User: The target is the killer suppression protein HigA from an unclassified Mesorhizobium.

Target sequence: MELAFNRIALRRLCESSIAMEDEFGLDVAKALMALLAELRAADCIDDLPDVDMTPTKGLGQSTSIQVTAGVFLKIQVNHTTPPMDASQAILWGKVSRIKIMDISDER

Starting antibody Fv, numbered sequentially along each chain: VH: QVQLVQSGAEVAKPGTSVKLSCKASGYTFAGASVQWVKQRPGQGLEWIGTIIPGLDIIGYAQKFQGKATLTADKSSKTVYMHLSSLASEDSAVYYCARSESFYSRSIAYWGQGTSVTVSS VL: DIVMTQSHLSMSTSLGDPVSITCKASQDIFNFLAWYQQKPGQSPRRLIYSASKRAIGVPDRFTGSGAGTDFTFTISSVQAEDLAVYYCQQRFSSTSTFGGGTKLEIK

Structure prediction before any mutation:
């Protein structure tokens, strides 16, 4: 999928293994790099098991993916025109663009 | 389809150790988590620990630190649990269980269980 | 460790009646809760994940609800094959925990 970031500092953090390790520690950094690689490789959000986007809203629809226990990657749909069915429900199999909004550390 | 095949039943004397195995077949996703769960006869499920072989991440319940040791052989897609200093309370069925991915929120696949009997 | 409390160790119900089983977490676990069914002599089976999502092949009479600390698992119309012990599990913390289990008995 195409990944965007809501801010430059977040993009730079996610593009540097050293920065991620300094911020979160080695185990979280390994898991975060693996998760980001999976998101980039997937064709749509439905290709990732156990990811559930909240239903029936257009732009700004979001969810959190667990990186490790207590650490979450917050994402949202990043389509100019979100893919919808006739009832205006999001077509998850056509969501191919997401924005990384934040990484929350709830440890 | 993912199948988890656990090693056969064990009968052991107190103070000895045992090594249980759990082999995945069919499909394995790199970074998938494998959990071990204890169930004593007529009792509930107890979480022992988790290993994520592709990331070399291991965690244990406090109760099982020093009792259980988790290892993996990635090439054979096999996870092992070593139980040390066996006592009567270690007599149980032990399940290995597997998520789809390390970020999965639940256990998707359960092994058949391995019975361990510690007899004095 | 996060303590998961299922307040009822057993419940009796009649065929066709609804039943609800509760699970309470000692701290906020968001929606990182799953429900498992274990029939006599069998391995556990996942029914519900992410608090409210049915696993593939699970009949729609099984539902989950709740978030945060209070969770409910409901069978809308109990069938004979629903005789089992039901467990909740949190996977929010690095040290996962199960509830004590609730045995469903049929009168």
């Amino acid at each position: 999928m195409e990944l965007a970031f809501n801010r430059i500092a977040l993009r730079r953090l996610c593009e540097s293994s050293i920065a991620m390790e300094d911020e979160f520690g080695l185990d979280v950094a390994k898991a975060l790099m693996a998760l980001l690689a999976e998101l980039r490789a997937a064709d749509c959000i439905d290709d990732l098991p156990d990811v559930d986007m909240t239903p029936t809203k257009g732009l700004g629809q979001s969810t959190s993916i667990q990186v490790t226990a207590g650490v979450f990657l917050k994402i949202q749909v990043n389509h100019t025109t979100p893919p919808m069915d006739a009832s205006q429900a999001i077509l998850w199999g056509k969501v191919s663009r997401i924005k990384i909004m934040d990484i929350s550390d709830e440890r | 389809q993912v199948q988890l095949v656990q090693s056969g039943a064990e009968v052991a004397k107190p103070g000895t150790s045992v090594k249980l195995s759990c082999k995945a077949s069919g499909y394995t996703f790199a970074g998938a988590s494998v959990q071990w769960v204890k169930q004593r006869p007529g009792q509930g499920l107890e979480w022992i620990g988790t290993i994520i072989p592709g990331l070399d991440i291991i965690g244990y319940a406090q109760k099982f630190q020093g009792k259980a040791t988790l290892t993996a052989d990635k090439s054979s897609k096999t996870v092992y649990m070593h139980l040390s200093s066996l006592a009567s309370e270690d007599s149980a069925v032990y399940y290995c269980a597997r998520s789809e991915s390390f970020y999965s929120r639940s256990i998707a696949y359960w092994g058949q269980g391995t019975s361990v009997t510690v007899s004095s | 460790d996060i303590v998961m409390t299922q307040s009822h160790l057993s419940m009796s119900t009649s065929l066709g009646d609804p039943v609800s089983i509760t699970c309470k977490a000692s701290q906020d676990i968001f929606n990182f809760l799953a429900w498992y069914q274990q029939k006599p002599g069998q391995s556990p089976r996942r029914l519900i994940y992410s608090a409210s999502k049915r696993a593939i092949g699970v009949p729609d009479r099984f539902t989950g609800s709740g978030a945060g600390t209070d969770f409910t698992f409901t069978i809308s119309s109990v069938q004979a094959e629903d005789l089992a012990v039901y467990y909740c599990q949190q996977r929010f913390s690095s040290t996962s925990t199960f509830g004590g289990g609730t045995k469903l008995e049929i009168k």

Advisor: All structures and binding effects here are computed estimates, with no experimental test behind them.

User: What does light-chain Phe32Leu do?

Advisor: The modelled interface improves, and this candidate becomes the incumbent. In CDR-L1, Phe32 lies against the target's Gln66 and Phe72. Leucine keeps those contacts and adds Asp52. Light-chain Asn31 also gains a hydrogen bond to target Thr54, and heavy-chain Ser104 one to the target's Asp50 backbone. The smaller side chain may let the loops settle closer.

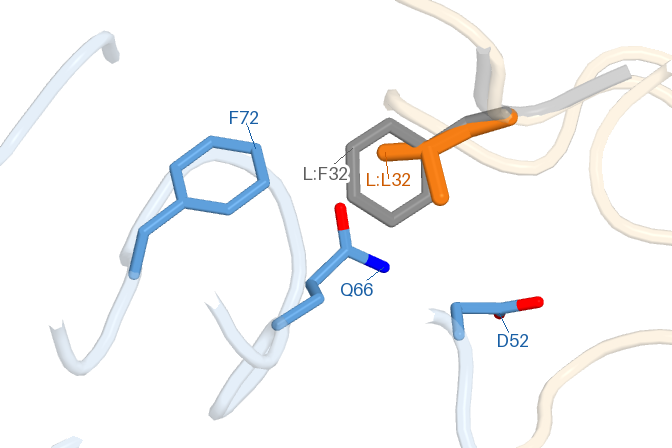
Light-chain Phe32Leu near target Asp52, Gln66 and Phe72, with the old side chain gray, the new one orange and the target's residues blue. Dashes in these pictures mark polar contacts in a single prediction; some don't hold up in repeat predictions, and the text doesn't count them.

User: And heavy-chain Tyr103Phe?

Advisor: By the model, it is far less likely to bind. This CDR-H3 tyrosine nestles among the target's Leu35, Leu48, Pro49 and Val51, and also touches and hydrogen-bonds to Glu38. Phenylalanine lacks the hydroxyl, which may suit the polar edge of this greasy patch. No reliable binding position emerges, so the incumbent stays.

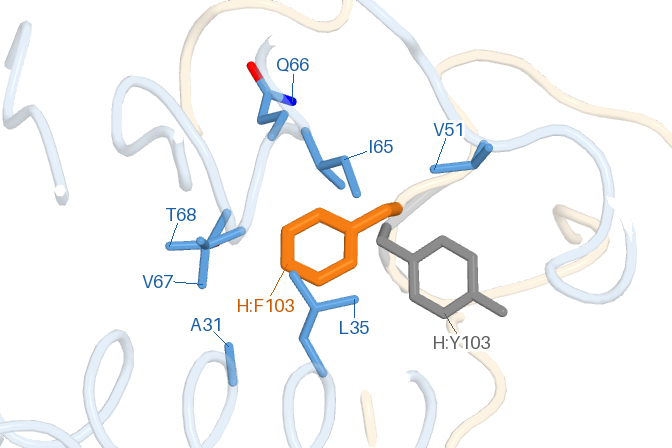
Heavy-chain Tyr103Phe, overlaid on the earlier pose, near target Leu35, Val51 and Ile65.

User: What about heavy-chain Tyr103Phe with light-chain Ser93Gly?

Advisor: The modelled interface deteriorates sharply, leaving no dependable placement. Ser93, in CDR-L3, only grazes target Ala69. The tyrosine mutation is damaging alone, so this says little about glycine.

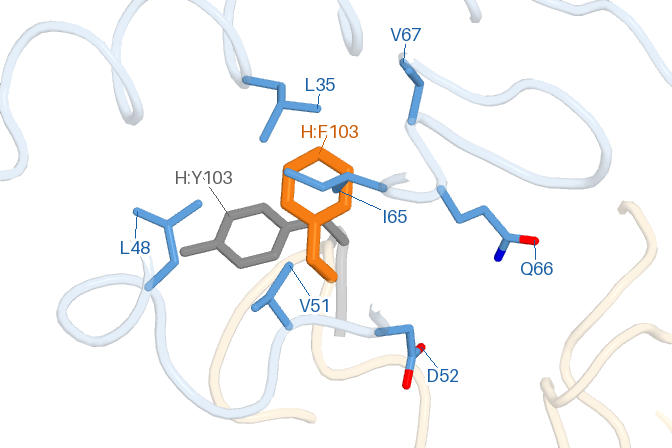
Heavy-chain Tyr103Phe, superposed on the earlier pose, beside target Leu35, Leu48 and Val51.

User: How does heavy-chain Ser104Gly fare?

Advisor: Binding becomes much less likely in the model. This CDR-H3 serine rests on target Asp50 and hydrogen-bonds to its backbone. Glycine removes the hydroxyl and may loosen the loop, which could explain why the antibody finds no settled position.

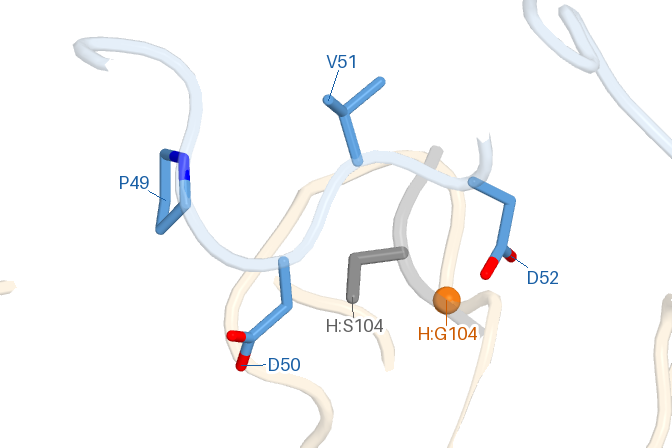
Heavy-chain Ser104Gly, set onto the earlier pose, near target Pro49, Asp50 and Val51.

User: Suppose heavy-chain Tyr103Phe comes with light-chain Arg91Gln?

Advisor: The modelled interface deteriorates badly, and its geometry is uncertain. Arg91, in CDR-L3, just brushes the target's Asp52 and Gln66. Losing the tyrosine could account for the whole result, so glutamine's effect is unreadable here.

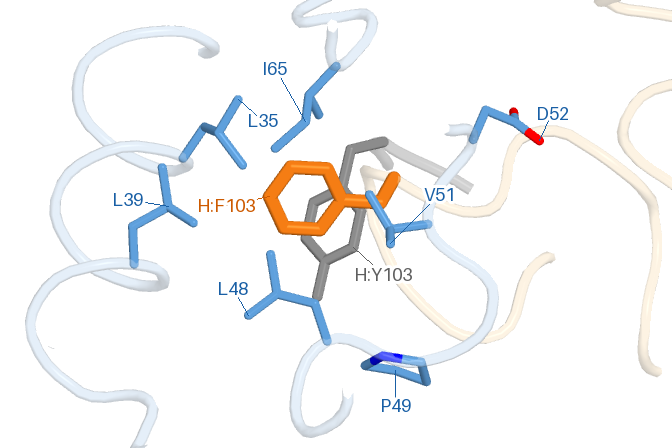
Heavy-chain Tyr103Phe, overlaid on the earlier pose, among target Leu35, Leu48, Pro49 and Val51.

User: And Glu100Leu plus Ser104Arg, both heavy-chain?

Advisor: This candidate is far less likely to bind, by the model. Glu100, in CDR-H3, touches target Pro49 and Asp50, placing like charges close together. Leucine would relieve that, but arginine replaces the small serine bonded to the Asp50 backbone and may be too bulky. No trustworthy complex emerges, and the two effects cannot be separated.

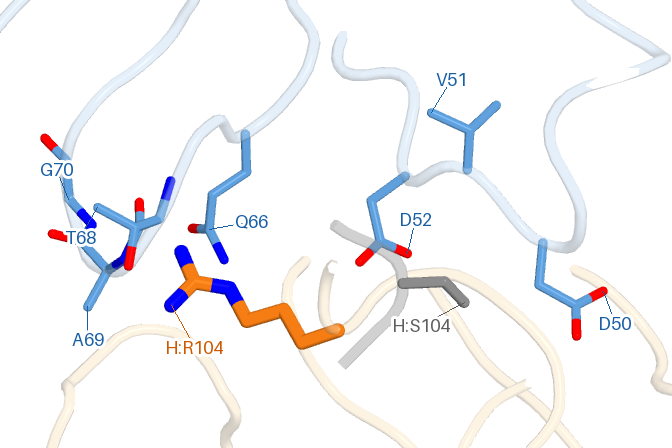
Heavy-chain Ser104Arg, superposed on the earlier pose, near target Asp50, Val51 and Asp52.

User: What of heavy-chain Gly31Lys and Tyr103Phe together?

Advisor: The modelled interface deteriorates severely, with no clear docking position. Gly31, in CDR-H1, has no lasting contact with the target. Lysine there evidently does not make up for the missing tyrosine.

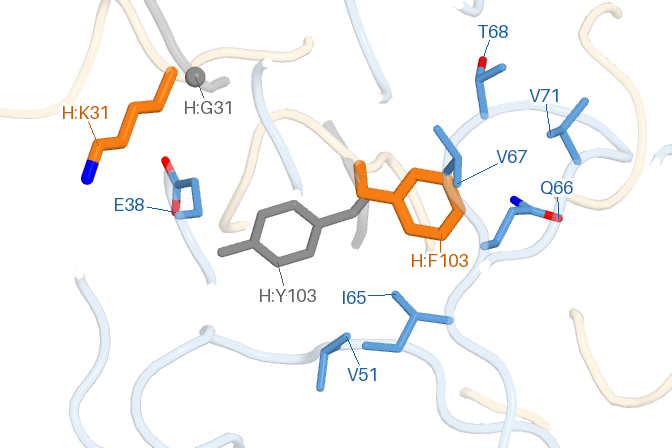
Heavy-chain Tyr103Phe and Gly31Lys, set onto the earlier pose, with target Glu38, Val51 and Ile65.

User: How about light-chain Phe30Arg with light-chain Ser93Gly?

Advisor: The model makes this candidate more likely to bind, and both mutations join the incumbent. Phe30, in CDR-L1, leans on the target's Thr54 and Glu106. Arginine keeps Thr54, reaches Phe72 and forms a salt bridge with Glu106, a natural partner for its positive charge. Gly93 only skims target Ala69, as serine does, and heavy-chain Tyr103 loses touch with target Pro49. The salt bridge is a plausible cause, though this pairing cannot assign credit.

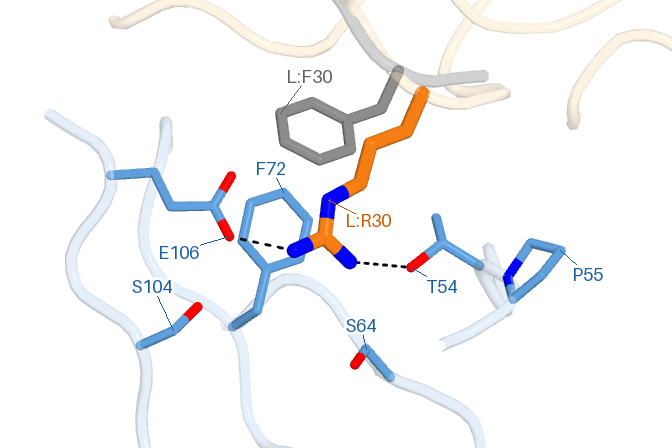
Light-chain Phe30Arg near target Thr54, Phe72 and Glu106.

User: What does light-chain Arg91Gln do alone?

Advisor: It improves the modelled interface and is carried forward. Both residues hydrogen-bond to target Gln66 through their own backbone, so the benefit seems indirect.

Light-chain Tyr49 gains a hydrogen bond to target Asp50, while light-chain Ser50 loses one to Asp52. In the heavy chain, Tyr103 regains target Pro49, Phe102 trades Ala31 for Glu38, and Arg105 leaves Gln66. A shorter, neutral side chain may let neighboring loops sit better.

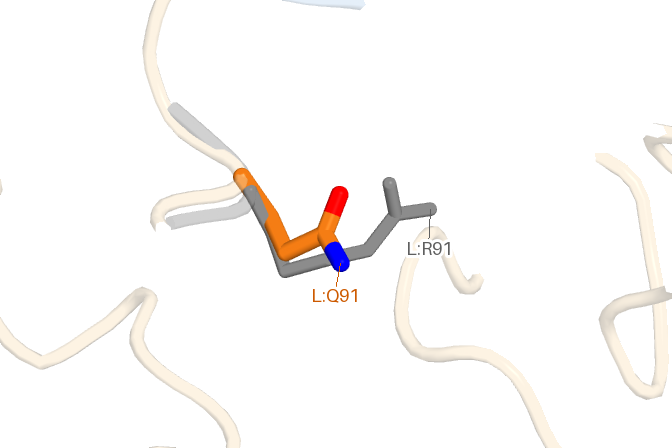
Light-chain Arg91Gln, with no target residue near enough to be drawn.

User: And light-chain Phe92Ser?

Advisor: The modelled interface deteriorates greatly, so the incumbent stands. This CDR-L3 position keeps its backbone hydrogen bond with target Gly70, but serine loses the ring's contact with target Phe72. The Tyr49 hydrogen bond and Tyr103's contact with Pro49 also vanish, and heavy-chain Phe102 slips back from target Glu38 to Ala31. The aromatic packing probably steadies the wider interface.

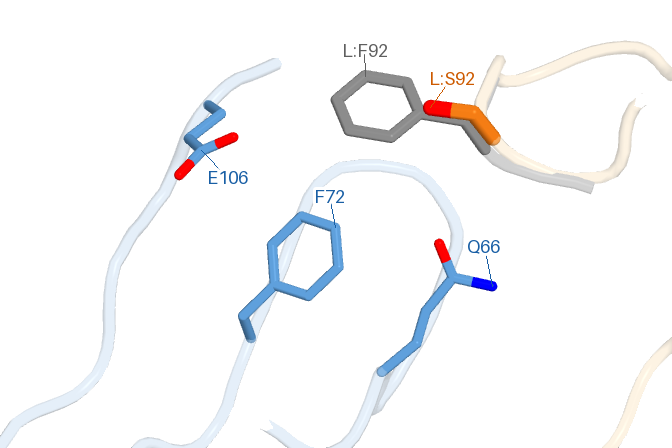
Light-chain Phe92Ser near target Gln66, Phe72 and Glu106.

User: What happens with light-chain Arg30Phe?

Advisor: By the model, the reversion is much less likely to bind. Arginine contacts the target's Thr54, Phe72 and Glu106, whereas the phenylalanine candidate has no reliable placement. This isolates Arg30 as important in the incumbent, probably through its salt bridge. Earlier designs dock with Phe30, so the size of the loss may depend on the other mutations.

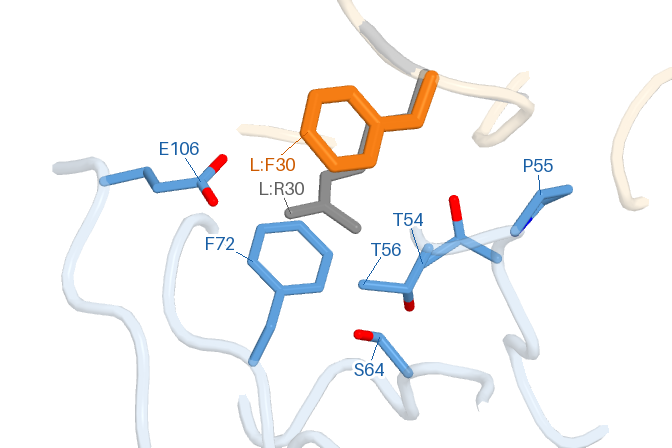
Light-chain Arg30Phe, overlaid on the earlier pose, near target Thr54, Phe72 and Glu106.

User: What about heavy-chain Tyr103Met with light-chain Gln91Ser?

Advisor: A large deterioration of the modelled interface follows. The antibody docks differently, with Met103 away from the patch around target Leu35, touching Arg7, Leu10 and Asp102 and hydrogen-bonding to the last through its own backbone. Ser91 has no steady contact to replace the bond to target Gln66. Either mutation could contribute.

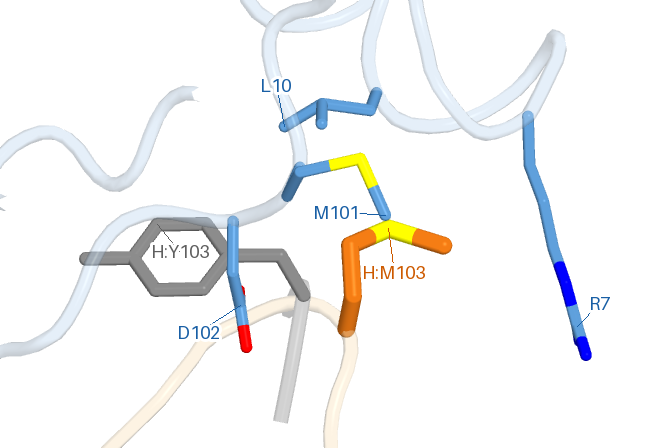
Heavy-chain Tyr103Met, with the old binder laid onto the new pose, near target Arg7, Leu10 and Asp102.

User: And heavy-chain Arg105Tyr with light-chain Arg30Phe?

Advisor: The pair is far less likely to bind in the model, which cannot place it convincingly. Arg105, in CDR-H3, touches target Ala69 and hydrogen-bonds to Asp52 through its own backbone. Tyrosine could keep such a bond in principle, but the harmful Arg30 reversion masks its effect.

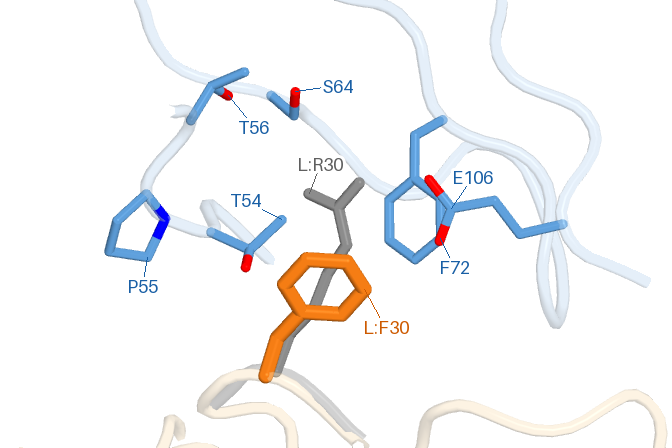
Light-chain Arg30Phe, superposed on the earlier pose, beside target Thr54, Pro55 and Glu106.

User: How does heavy-chain Tyr103Phe alone fare in this incumbent?

Advisor: Again the modelled interface deteriorates steeply, with no settled arrangement. Tyr103 here touches the target's Leu35, Glu38, Leu48, Pro49 and Val51 without hydrogen-bonding to Glu38. That bond therefore cannot be the whole explanation, and the contacts leave the preference for tyrosine unexplained.

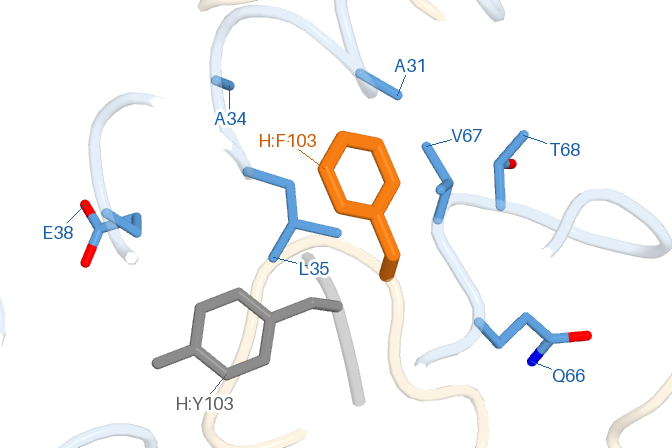
Heavy-chain Tyr103Phe, set onto the earlier pose, near target Ala34, Leu35 and Glu38.

User: And heavy-chain Tyr103Phe with light-chain Arg30Phe?

Advisor: Binding is far less likely, by the model. The antibody shifts, with Phe103 against the target's Arg7, Ala9, Leu10 and Leu13, and Phe30 against Ser62 and Met101. The Leu35 packing and Glu106 salt bridge are gone, consistent with each mutation's harm on its own.

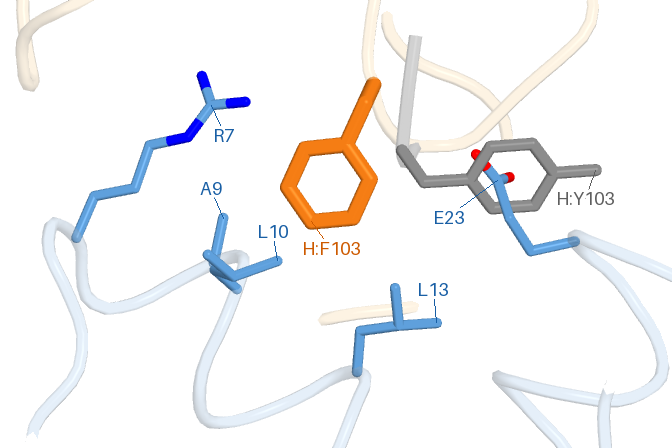
Heavy-chain Tyr103Phe, with the old binder laid onto the new pose, near target Arg7, Leu10 and Leu13.

User: Which design is best overall?

Advisor: The incumbent carrying light-chain Phe30Arg, Phe32Leu, Arg91Gln and Ser93Gly, with the heavy chain unchanged. Its interface is confidently modelled, and it is predicted to be far more likely to bind than the start.

Final sequence: VH: QVQLVQSGAEVAKPGTSVKLSCKASGYTFAGASVQWVKQRPGQGLEWIGTIIPGLDIIGYAQKFQGKATLTADKSSKTVYMHLSSLASEDSAVYYCARSESFYSRSIAYWGQGTSVTVSS VL: DIVMTQSHLSMSTSLGDPVSITCKASQDIRNLLAWYQQKPGQSPRRLIYSASKRAIGVPDRFTGSGAGTDFTFTISSVQAEDLAVYYCQQQFGSTSTFGGGTKLEIK

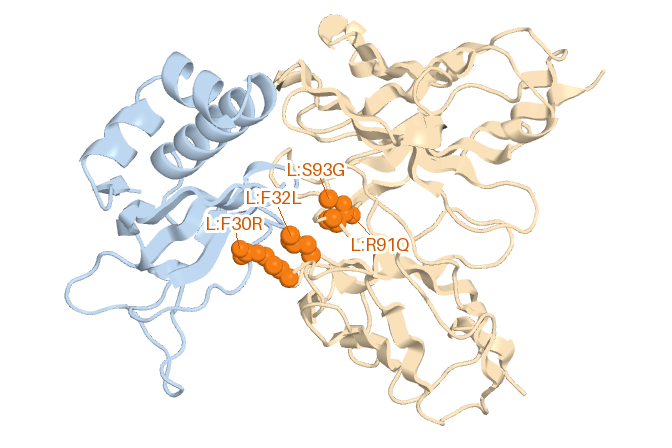
The whole final complex, with the target pale blue, the binder pale orange and side chains that differ from the start as orange spheres.

User: What does this target want from a binder?

Advisor: The predictions favor tyrosine at heavy-chain 103, in the hydrophobic patch around target Leu35 and Val51, and a small hydrogen-bonding serine at 104 for the Asp50 backbone. Light-chain Arg46 and Tyr49 also engage Asp50, though neither is varied.

In the light chain, they favor positively charged arginine at 30 facing target Glu106, leucine at 32 and an aromatic ring at 92 against target Phe72, and neutral glutamine at 91. Gly93 is compatible but has no isolated benefit.

They argue against replacing heavy-chain Tyr103, even with phenylalanine, removing the Ser104 side chain, shrinking light-chain Phe92 to serine, or giving up Arg30's charge.